# Shaping an antibody against an acylphosphatase

Our target is an acylphosphatase from Planctomycetota: MSETHPQSECQRVVVFYAGTVQGVGFRATTKRIAKNHAVTGWVRNEDDGRVQLQTQGNTQAVDGFLGEIASTLAHRIETMTKQAAPVQQDESDFSIQRKLWMQKWSN

Our starting design is an antibody Fv, with heavy and light variable domains: VH: EVQLVESGGGLVQPGGSLRLSCAASEFLEDFYRLSWVRQAPGKGLEWVSVIIFFEYTFYADSVKGRFTISRDNSKNTLYLQMNSLRAEDTGVYYCARLRARKSGYWGQGTLVTVSS VL: DIQMTQSPSSLSASVGDRVTITCQASQDIGNFLNWYQQKPGKAPKLLIFDANKLQTGVPSRFSASGSGTDFTFTISSLQPEDIATYYCHQASGATLTFGQGTRLEIK

This is the structural model for those sequences.
């Protein structure tokens, strides 16, 4: 019921970046860029060499955030995929995350 | 081998509009960074616009607000909509895949002439 | 936009000469710098990518070096077919700019 934005501007996306994206400051740069946009979410290295980004906010904020990532990191990215995801209700920041098994012990 | 072919150039008066098209022989969907580059007669290359990851667009300052880059993957085609054309927009317009990495594909160009 | 300043704007040399062209970026672009050759009436041809890497099929007399803001392109022994205009091109982000070109002629 807490659907503050069921059909409005708020959206969440899951993005995967492939290329020279791990070990090059990609996640740190993404987190820094996130500070310029009204978005929440997280960014994480994947075991397959990709970087996963999940982020949400209004359409303009998410598009601006992804556009600035594209502008800043294009030389690192070979491919990018994006798909919609359900909005998270209690997400208030943007963080660098680790895989679930690592998070389990840190919680 | 992929070929890029531009079309839609021609003679137009100042303030007019043109839409350029760039057709790929195949695999346009594999081109995550597609650009327009122009060259005025006797002048150097000038980057005009890029579309990356199918949707993120960037423009040279000289064309912002007047030109719009887009792509239609179902037609395997890149477009440049040019509005409010000026004499200084005259030149050969190339469609290109510009990368820091080892491959670059260029079309043969289409001539745009803006003259009264 | 990142400004690319190329020197010289024109150059005349004899067959067999060593030719050097320089390019300076207005900010650090790492090694994301390409060199193109353009002959009259033709589309540009990529010669060098990533500052110093030779494109497939390009003769070994072409070479380049540099990183950051200062880049050099060299033809070790000029051949008649090397008459062209040469451009540096930065690809460090989404905006893609060219040097103004160096017109090379044979004496």
């Amino acid at each position: 019921m807490s659907e503050t934005h069921p059909q409005s501007e708020c959206q969440r996306v899951v993005v995967f970046y492939a290329g020279t994206v791990q070990g090059v400051g990609f996640r740190a740069t993404t987190k820094r860029i996130a500070k310029n946009h009204a978005v929440t979410g997280w960014v994480r290295n994947e075991d397959d060499g990709r970087v996963q980004l999940q982020t949400q906010g209004n359409t303009q904020a998410v598009d601006g955030f992804l556009g600035e990532i594209a502008s800043t990191l294009a030389h690192r990215i070979e491919t990018m995929t994006k798909q919609a995801a359900p909005v998270q209700q209690d997400e208030s920041d943007f963080s660098i995350q680790r895989k679930l098994w690592m998070q389990k012990w840190s919680n | 081998e992929v070929q890029l072919v531009e079309s839609g150039g021609g003679l137009v008066q100042p303030g007019g509009s043109l839409r350029l098209s760039c057709a790929a022989s195949e695999f346009l969907e594999d081109f995550y960074r597609l650009s327009w580059v122009r060259q005025a007669p006797g002048k150097g290359l000038e980057w005009v616009s890029v579309i990356i990851f199918f949707e993120y667009t960037f423009y040279a300052d000289s064309v912002k607000g007047r030109f719009t880059i887009s792509r239609d993957n179902s037609k395997n085609t890149l477009y440049l909509q040019m509005n409010s054309l000026r004499a200084e927009d005259t030149g050969v317009y190339y469609c290109a895949r510009l990368r820091a990495r080892k491959s670059g594909y260029w079309g043969q160009g289409t001539l745009v002439t803006v003259s009264s | 936009d990142i400004q690319m300043t190329q020197s010289p704007s024109s150059l005349s040399a004899s067959v067999g000469d060593r030719v050097t062209i320089t390019c300076q970026a207005s900010q650090d672009i790492g090694n994301f710098l390409n060199w193109y050759q353009q002959k009259p009436g033709k589309a540009p041809k990529l010669l060098i990518f990533d500052a110093n890497k030779l494109q497939t099929g390009v003769p070994s007399r072409f070479s380049a070096s540099g990183s950051g803001t200062d880049f050099t392109f060299t033809i070790s022994s000029l051949q008649p077919e090397d008459i062209a205009t040469y451009y540096c091109h930065q690809a460090s982000g989404a905006t893609l700019t060219f040097g103004q070109g160096t017109r090379l002629e044979i004496k």

The site is a helical stretch of the target from Asp63 to Arg76, a loop at Ile77, and a strand from Glu78 to Lys82. We number sequentially along each chain and label antibody residues heavy or light; all others are the target's. Every structure and outcome here comes from computation, with nothing measured at the bench. Each mutant is compared with the parent, our best design so far.

## 1. Heavy Phe53Gly

Predicted binding for heavy Phe53Gly is far weaker than for the parent. This CDR-H2 ring rests against Ala70, Ile77 and Met80, bridging helix and strand. Glycine has no side chain to cover that nonpolar patch, and no reliable bound arrangement emerges.

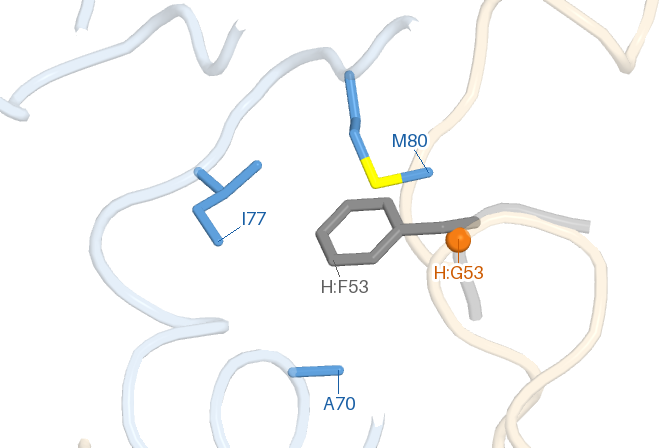
Heavy Phe53Gly beside Ala70, Ile77 and Met80, with the old side chain gray, the new residue orange and the target's residues blue. Throughout, dashed lines are the polar contacts of just the one model drawn; only those that persist from model to model count as bonds in the text.

## 2. Heavy Arg33His and light Phe32Tyr

For heavy Arg33His with light Phe32Tyr, computed affinity is about unchanged. In CDR-H1, histidine leans on Ala74, where arginine hydrogen-bonded to the backbone. In CDR-L1, tyrosine stays against His75 and adds a hydrogen bond to Arg76. The two may offset each other, and we keep neither.

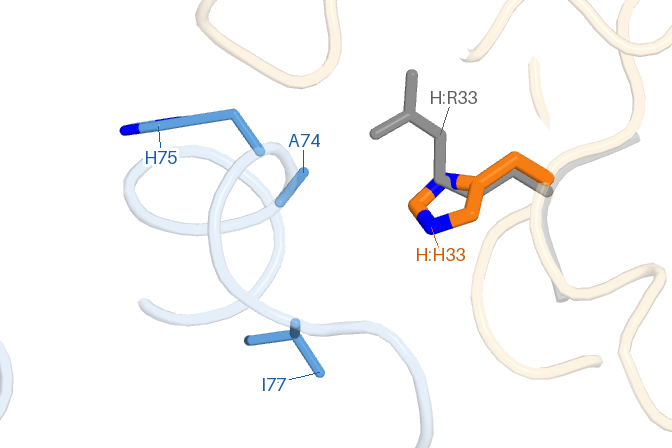
Heavy Arg33His near Ala74, His75 and Ile77.

## 3. Heavy Tyr56Phe

The binder bearing heavy Tyr56Phe is predicted to outperform the parent, and takes its place. Both CDR-H2 rings lie across Leu66, Gly67, Ala70 and Met80. The contacts are the same, so we can only infer that this greasy surface prefers a ring without a polar hydroxyl.

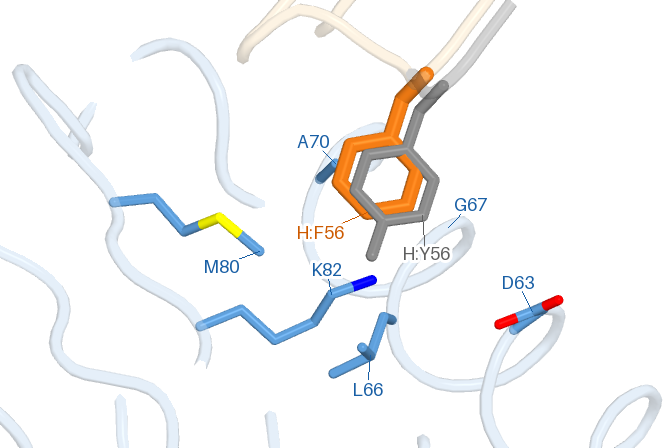
Heavy Tyr56Phe with Leu66, Gly67, Ala70 and Met80.

## 4. Heavy Phe53Gly

On the new parent, modelled binding for heavy Phe53Gly is again far weaker. The ring's hold on Ala70, Ile77 and Met80 goes, and the docking becomes uncertain. Improving its neighbor evidently does not make it dispensable.

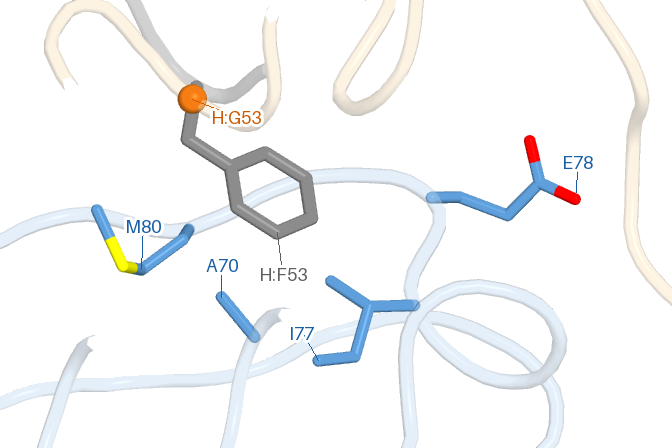
Heavy Phe53Gly beside Ala70, Ile77, Glu78 and Met80.

## 5. Heavy Arg33Lys and light Thr95Tyr

With heavy Arg33Lys and light Thr95Tyr, predicted affinity is far higher, and this mutant becomes the parent. Arginine hydrogen-bonded to the backbone of Ala74 and Ile77, whereas lysine here only brushes Ala74 and His75. In CDR-L3, tyrosine grazes Ser71, where threonine had no lasting contact. A backbone hydrogen bond to His75 shifts from light Ser92 to light Gly93.

These contacts hardly explain the gain, and we cannot credit either swap alone.

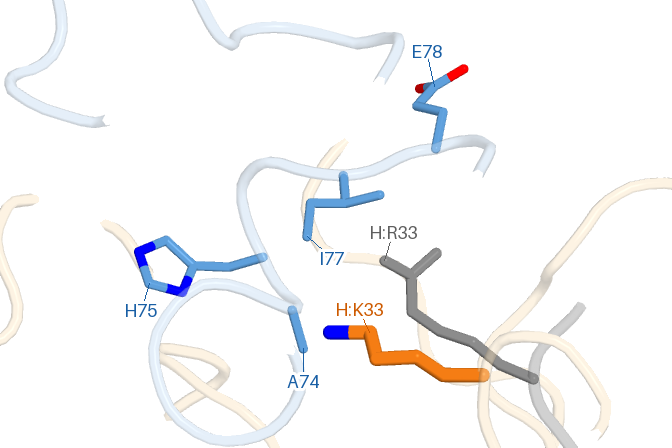
Heavy Arg33Lys near Ala74, His75, Ile77 and Glu78.

## 6. Light Ala94His

The binder bearing light Ala94His is expected to fall far short of the parent. This CDR-L3 alanine sits against Ser71, their backbones hydrogen-bonded. Histidine preserves that and adds hydrogen bonds to the same serine. But heavy Phe58 loses Ala70, and heavy Arg99 loses its salt bridge to Glu78. The larger side chain probably nudges the whole interface out of place.

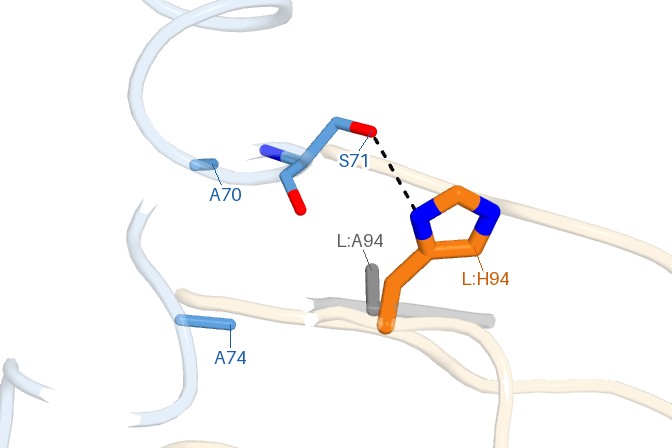
Light Ala94His beside Ala70, Ser71 and Ala74.

## 7. Heavy Arg99Tyr

Predicted binding for heavy Arg99Tyr is stronger than for the parent, so we carry it forward. This CDR-H3 position trades its salt bridge with Glu78 for a ring against Ala74 and His75. Exposed charge pairs compete with water, so covering the end of the helix plausibly earns more.

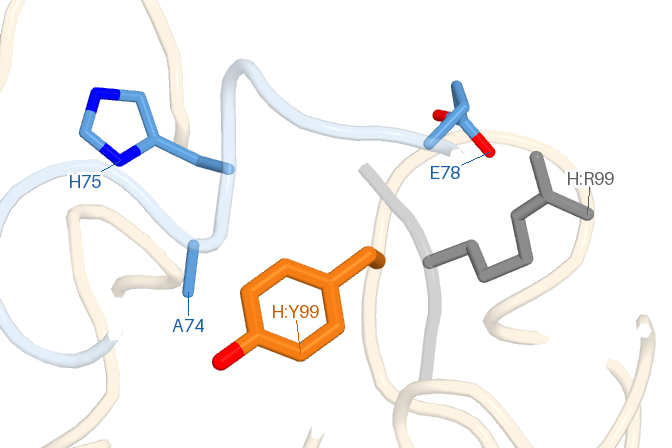
Heavy Arg99Tyr with Ala74, His75 and Glu78.

## 8. Heavy Tyr32Arg

For heavy Tyr32Arg, computed affinity is similar, and the parent stays. This CDR-H1 tyrosine touches Glu78 and Thr79. Arginine keeps only Thr79, forming no salt bridge with the glutamate, and heavy Phe53 slips off Ala70. The position appears tolerant.

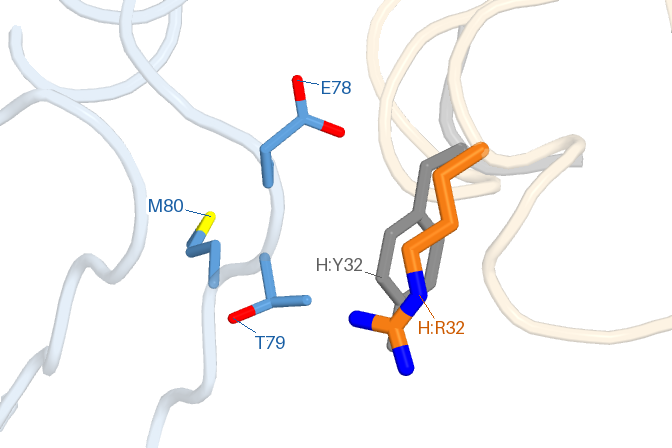
Heavy Tyr32Arg beside Glu78, Thr79 and Met80.

## 9. Heavy Glu29Ile and heavy Phe31Tyr

The binder bearing heavy Glu29Ile and Phe31Tyr is predicted to do far worse than the parent. Neither original CDR-H1 residue holds the target, and of the new pair only tyrosine skims Glu78. Yet heavy Tyr99 loses Ala74 and His75, heavy Tyr32 gives up Thr79 to heavy Phe53, and light Ser92 gains a bond to His75. That suggests an indirect shift in how the antibody sits.

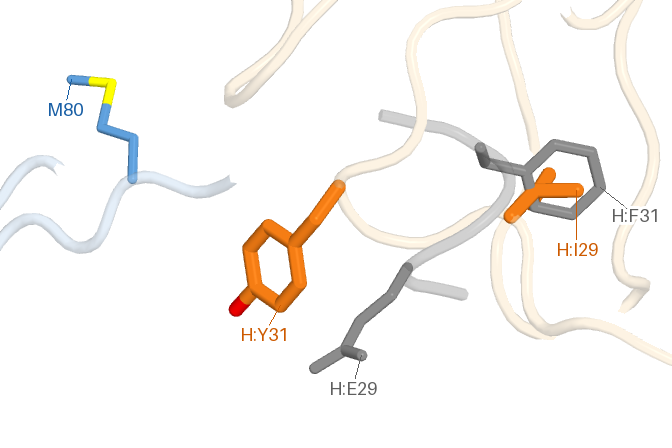
Heavy Glu29Ile and Phe31Tyr near Met80, with the old binder laid onto the new pose.

## 10. Heavy Phe31Tyr and light Ala91Asp

Modelled binding for heavy Phe31Tyr with light Ala91Asp is weaker than for the parent. Heavy position 31 stays clear of the target, and light position 91, in CDR-L3, only grazes His75 either way. Light Gly93 loses its bond to His75. The new charge may unsettle that loop, but we cannot separate the swaps.

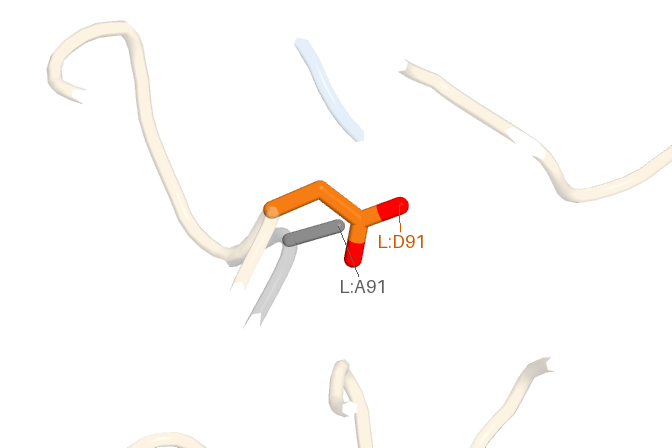
Light Ala91Asp, with no target residue close enough to draw.

## 11. Heavy Phe53Tyr

For heavy Phe53Tyr, predicted affinity is lower. The ring still covers Ala70, Ile77 and Met80, and its hydroxyl bonds to the backbone of Ile77, while light Gly93 lets go of His75. The new bond may not repay the cost of taking that hydroxyl out of water.

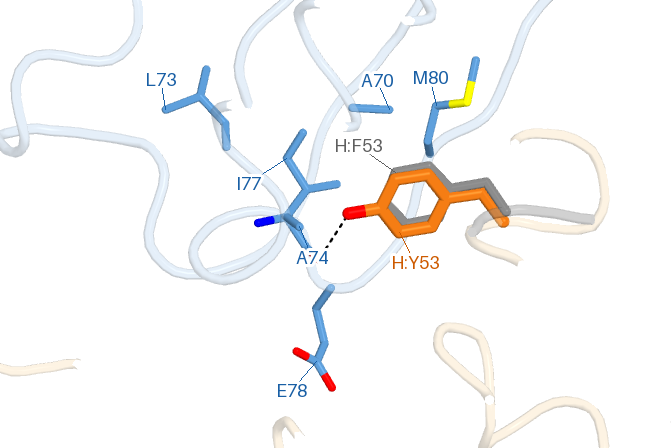
Heavy Phe53Tyr among Ala70, Ala74, Ile77 and Met80.

## 12. Heavy Phe56His

The binder bearing heavy Phe56His is expected to trail the parent. Histidine keeps Leu66, Gly67 and Ala70 but loses Met80, and the His75 bond moves from light Gly93 to light Ser92. A smaller, more polar ring seems a poorer match for this patch.

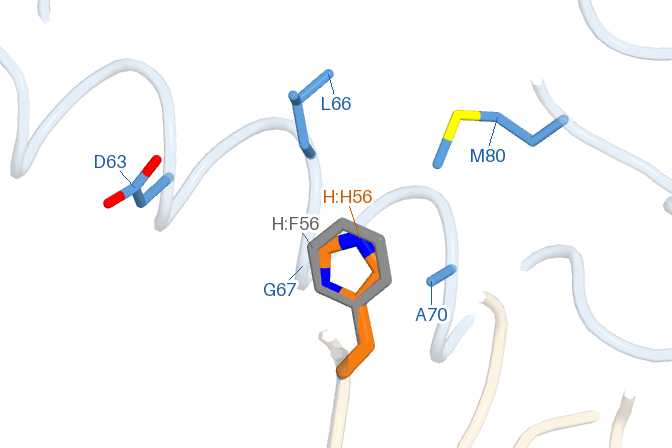
Heavy Phe56His with Leu66, Gly67, Ala70 and Met80.

## 13. Heavy Tyr32Arg and heavy Ala100Leu

Computed binding for heavy Tyr32Arg with Ala100Leu is level with the parent, which we keep. Arginine again holds Thr79 and drops Glu78. In CDR-H3, neither alanine nor leucine engages the target, so the extra bulk apparently adds nothing.

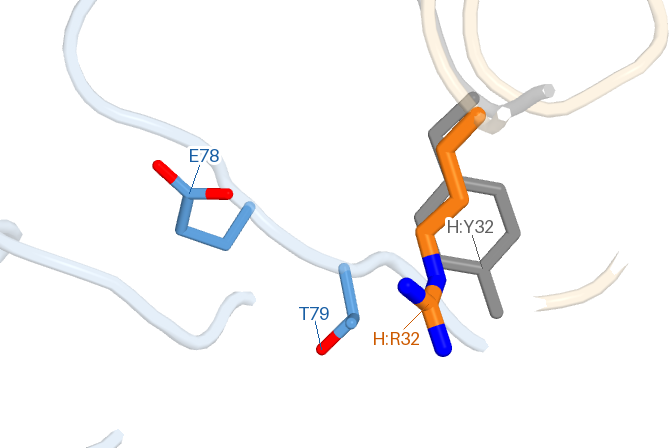
Heavy Tyr32Arg beside Glu78 and Thr79.

## 14. Heavy Tyr32Arg and heavy Phe53Gly

With heavy Tyr32Arg and Phe53Gly, predicted affinity is far lower. Arginine keeps Thr79, but glycine leaves Ala70 and Ile77 and scarcely reaches Met80. Heavy Ile52 picks up Ala74, while light Gly93 loses His75. Since the arginine swap alone is neutral, the missing ring is the likely cause.

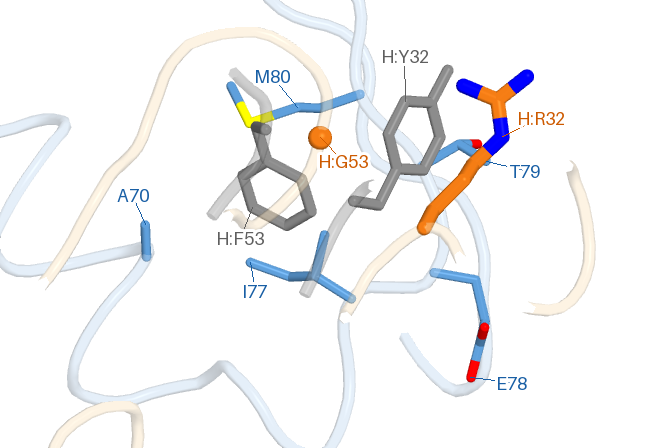
Heavy Tyr32Arg and Phe53Gly with Ala70, Ile77, Glu78, Thr79 and Met80.

## 15. Heavy Lys33Tyr

The binder bearing heavy Lys33Tyr is predicted to underperform the parent. In this parent, lysine hydrogen-bonds to the backbone of Ala74 and Ile77. Tyrosine does both and also presses on Ala74, while the His75 bond passes from light Gly93 to light Ser92. The contacts leave the loss unexplained, though a positive charge may suit the exposed carbonyls at the helix end.

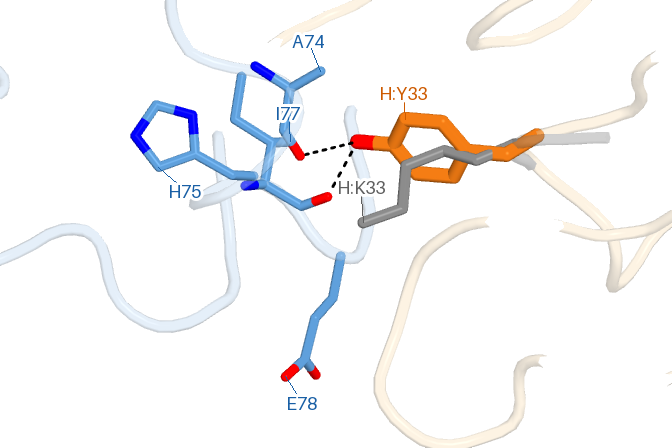
Heavy Lys33Tyr near Ala74, His75, Ile77 and Glu78.

## 16. Heavy Phe56Leu and heavy Arg97Gln

Modelled binding for heavy Phe56Leu with Arg97Gln is far weaker than for the parent. Leucine only brushes Leu66 and Ala70, abandoning Gly67 and Met80, and light Gly93 loses His75. Heavy position 97, in CDR-H3, makes no lasting target contact with either residue. Losing the flat ring is a plausible cause, but the glutamine could also alter its loop.

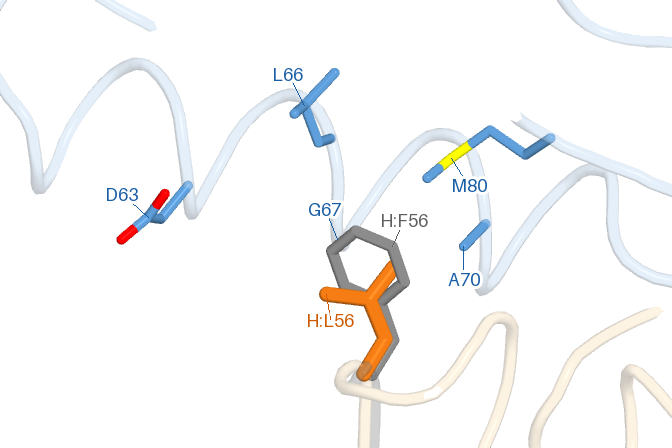
Heavy Phe56Leu with Leu66, Gly67, Ala70 and Met80.

## What this target wants

Our best design carries heavy Arg33Lys, Tyr56Phe and Arg99Tyr, plus light Thr95Tyr. It is predicted to bind far better than the start, with a confidently modelled interface: VH: EVQLVESGGGLVQPGGSLRLSCAASEFLEDFYKLSWVRQAPGKGLEWVSVIIFFEFTFYADSVKGRFTISRDNSKNTLYLQMNSLRAEDTGVYYCARLYARKSGYWGQGTLVTVSS VL: DIQMTQSPSSLSASVGDRVTITCQASQDIGNFLNWYQQKPGKAPKLLIFDANKLQTGVPSRFSASGSGTDFTFTISSLQPEDIATYYCHQASGAYLTFGQGTRLEIK

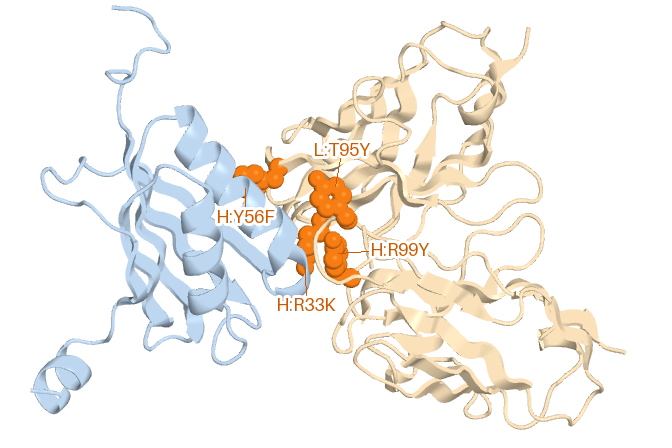
The final complex, with the target pale blue, the binder pale orange and the side chains that differ from the start as orange spheres.

Above all, the predictions favor phenylalanines at heavy 53 and 56, covering the patch of Leu66, Gly67, Ala70, Ile77 and Met80. At the helix end, they favor heavy Tyr99 against Ala74 and His75, and heavy Lys33 bonding to the target's backbone, though that lysine's gain comes paired with light Tyr95. Light 94 does better as a small alanine against Ser71, while heavy 32 accepts tyrosine or arginine.

Around this core, heavy Glu55 pairs with Lys82, heavy Phe58 rests on Ala70 and Ser71, light Phe32 meets His75 and Arg76, and the backbone of light Gly93 bonds to His75.

The predictions discourage shrinking the two central rings or making them polar, crowding Ser71, and assuming that loop residues without target contacts are free to change. Here, an extra hydrogen bond is no promise of tighter predicted binding.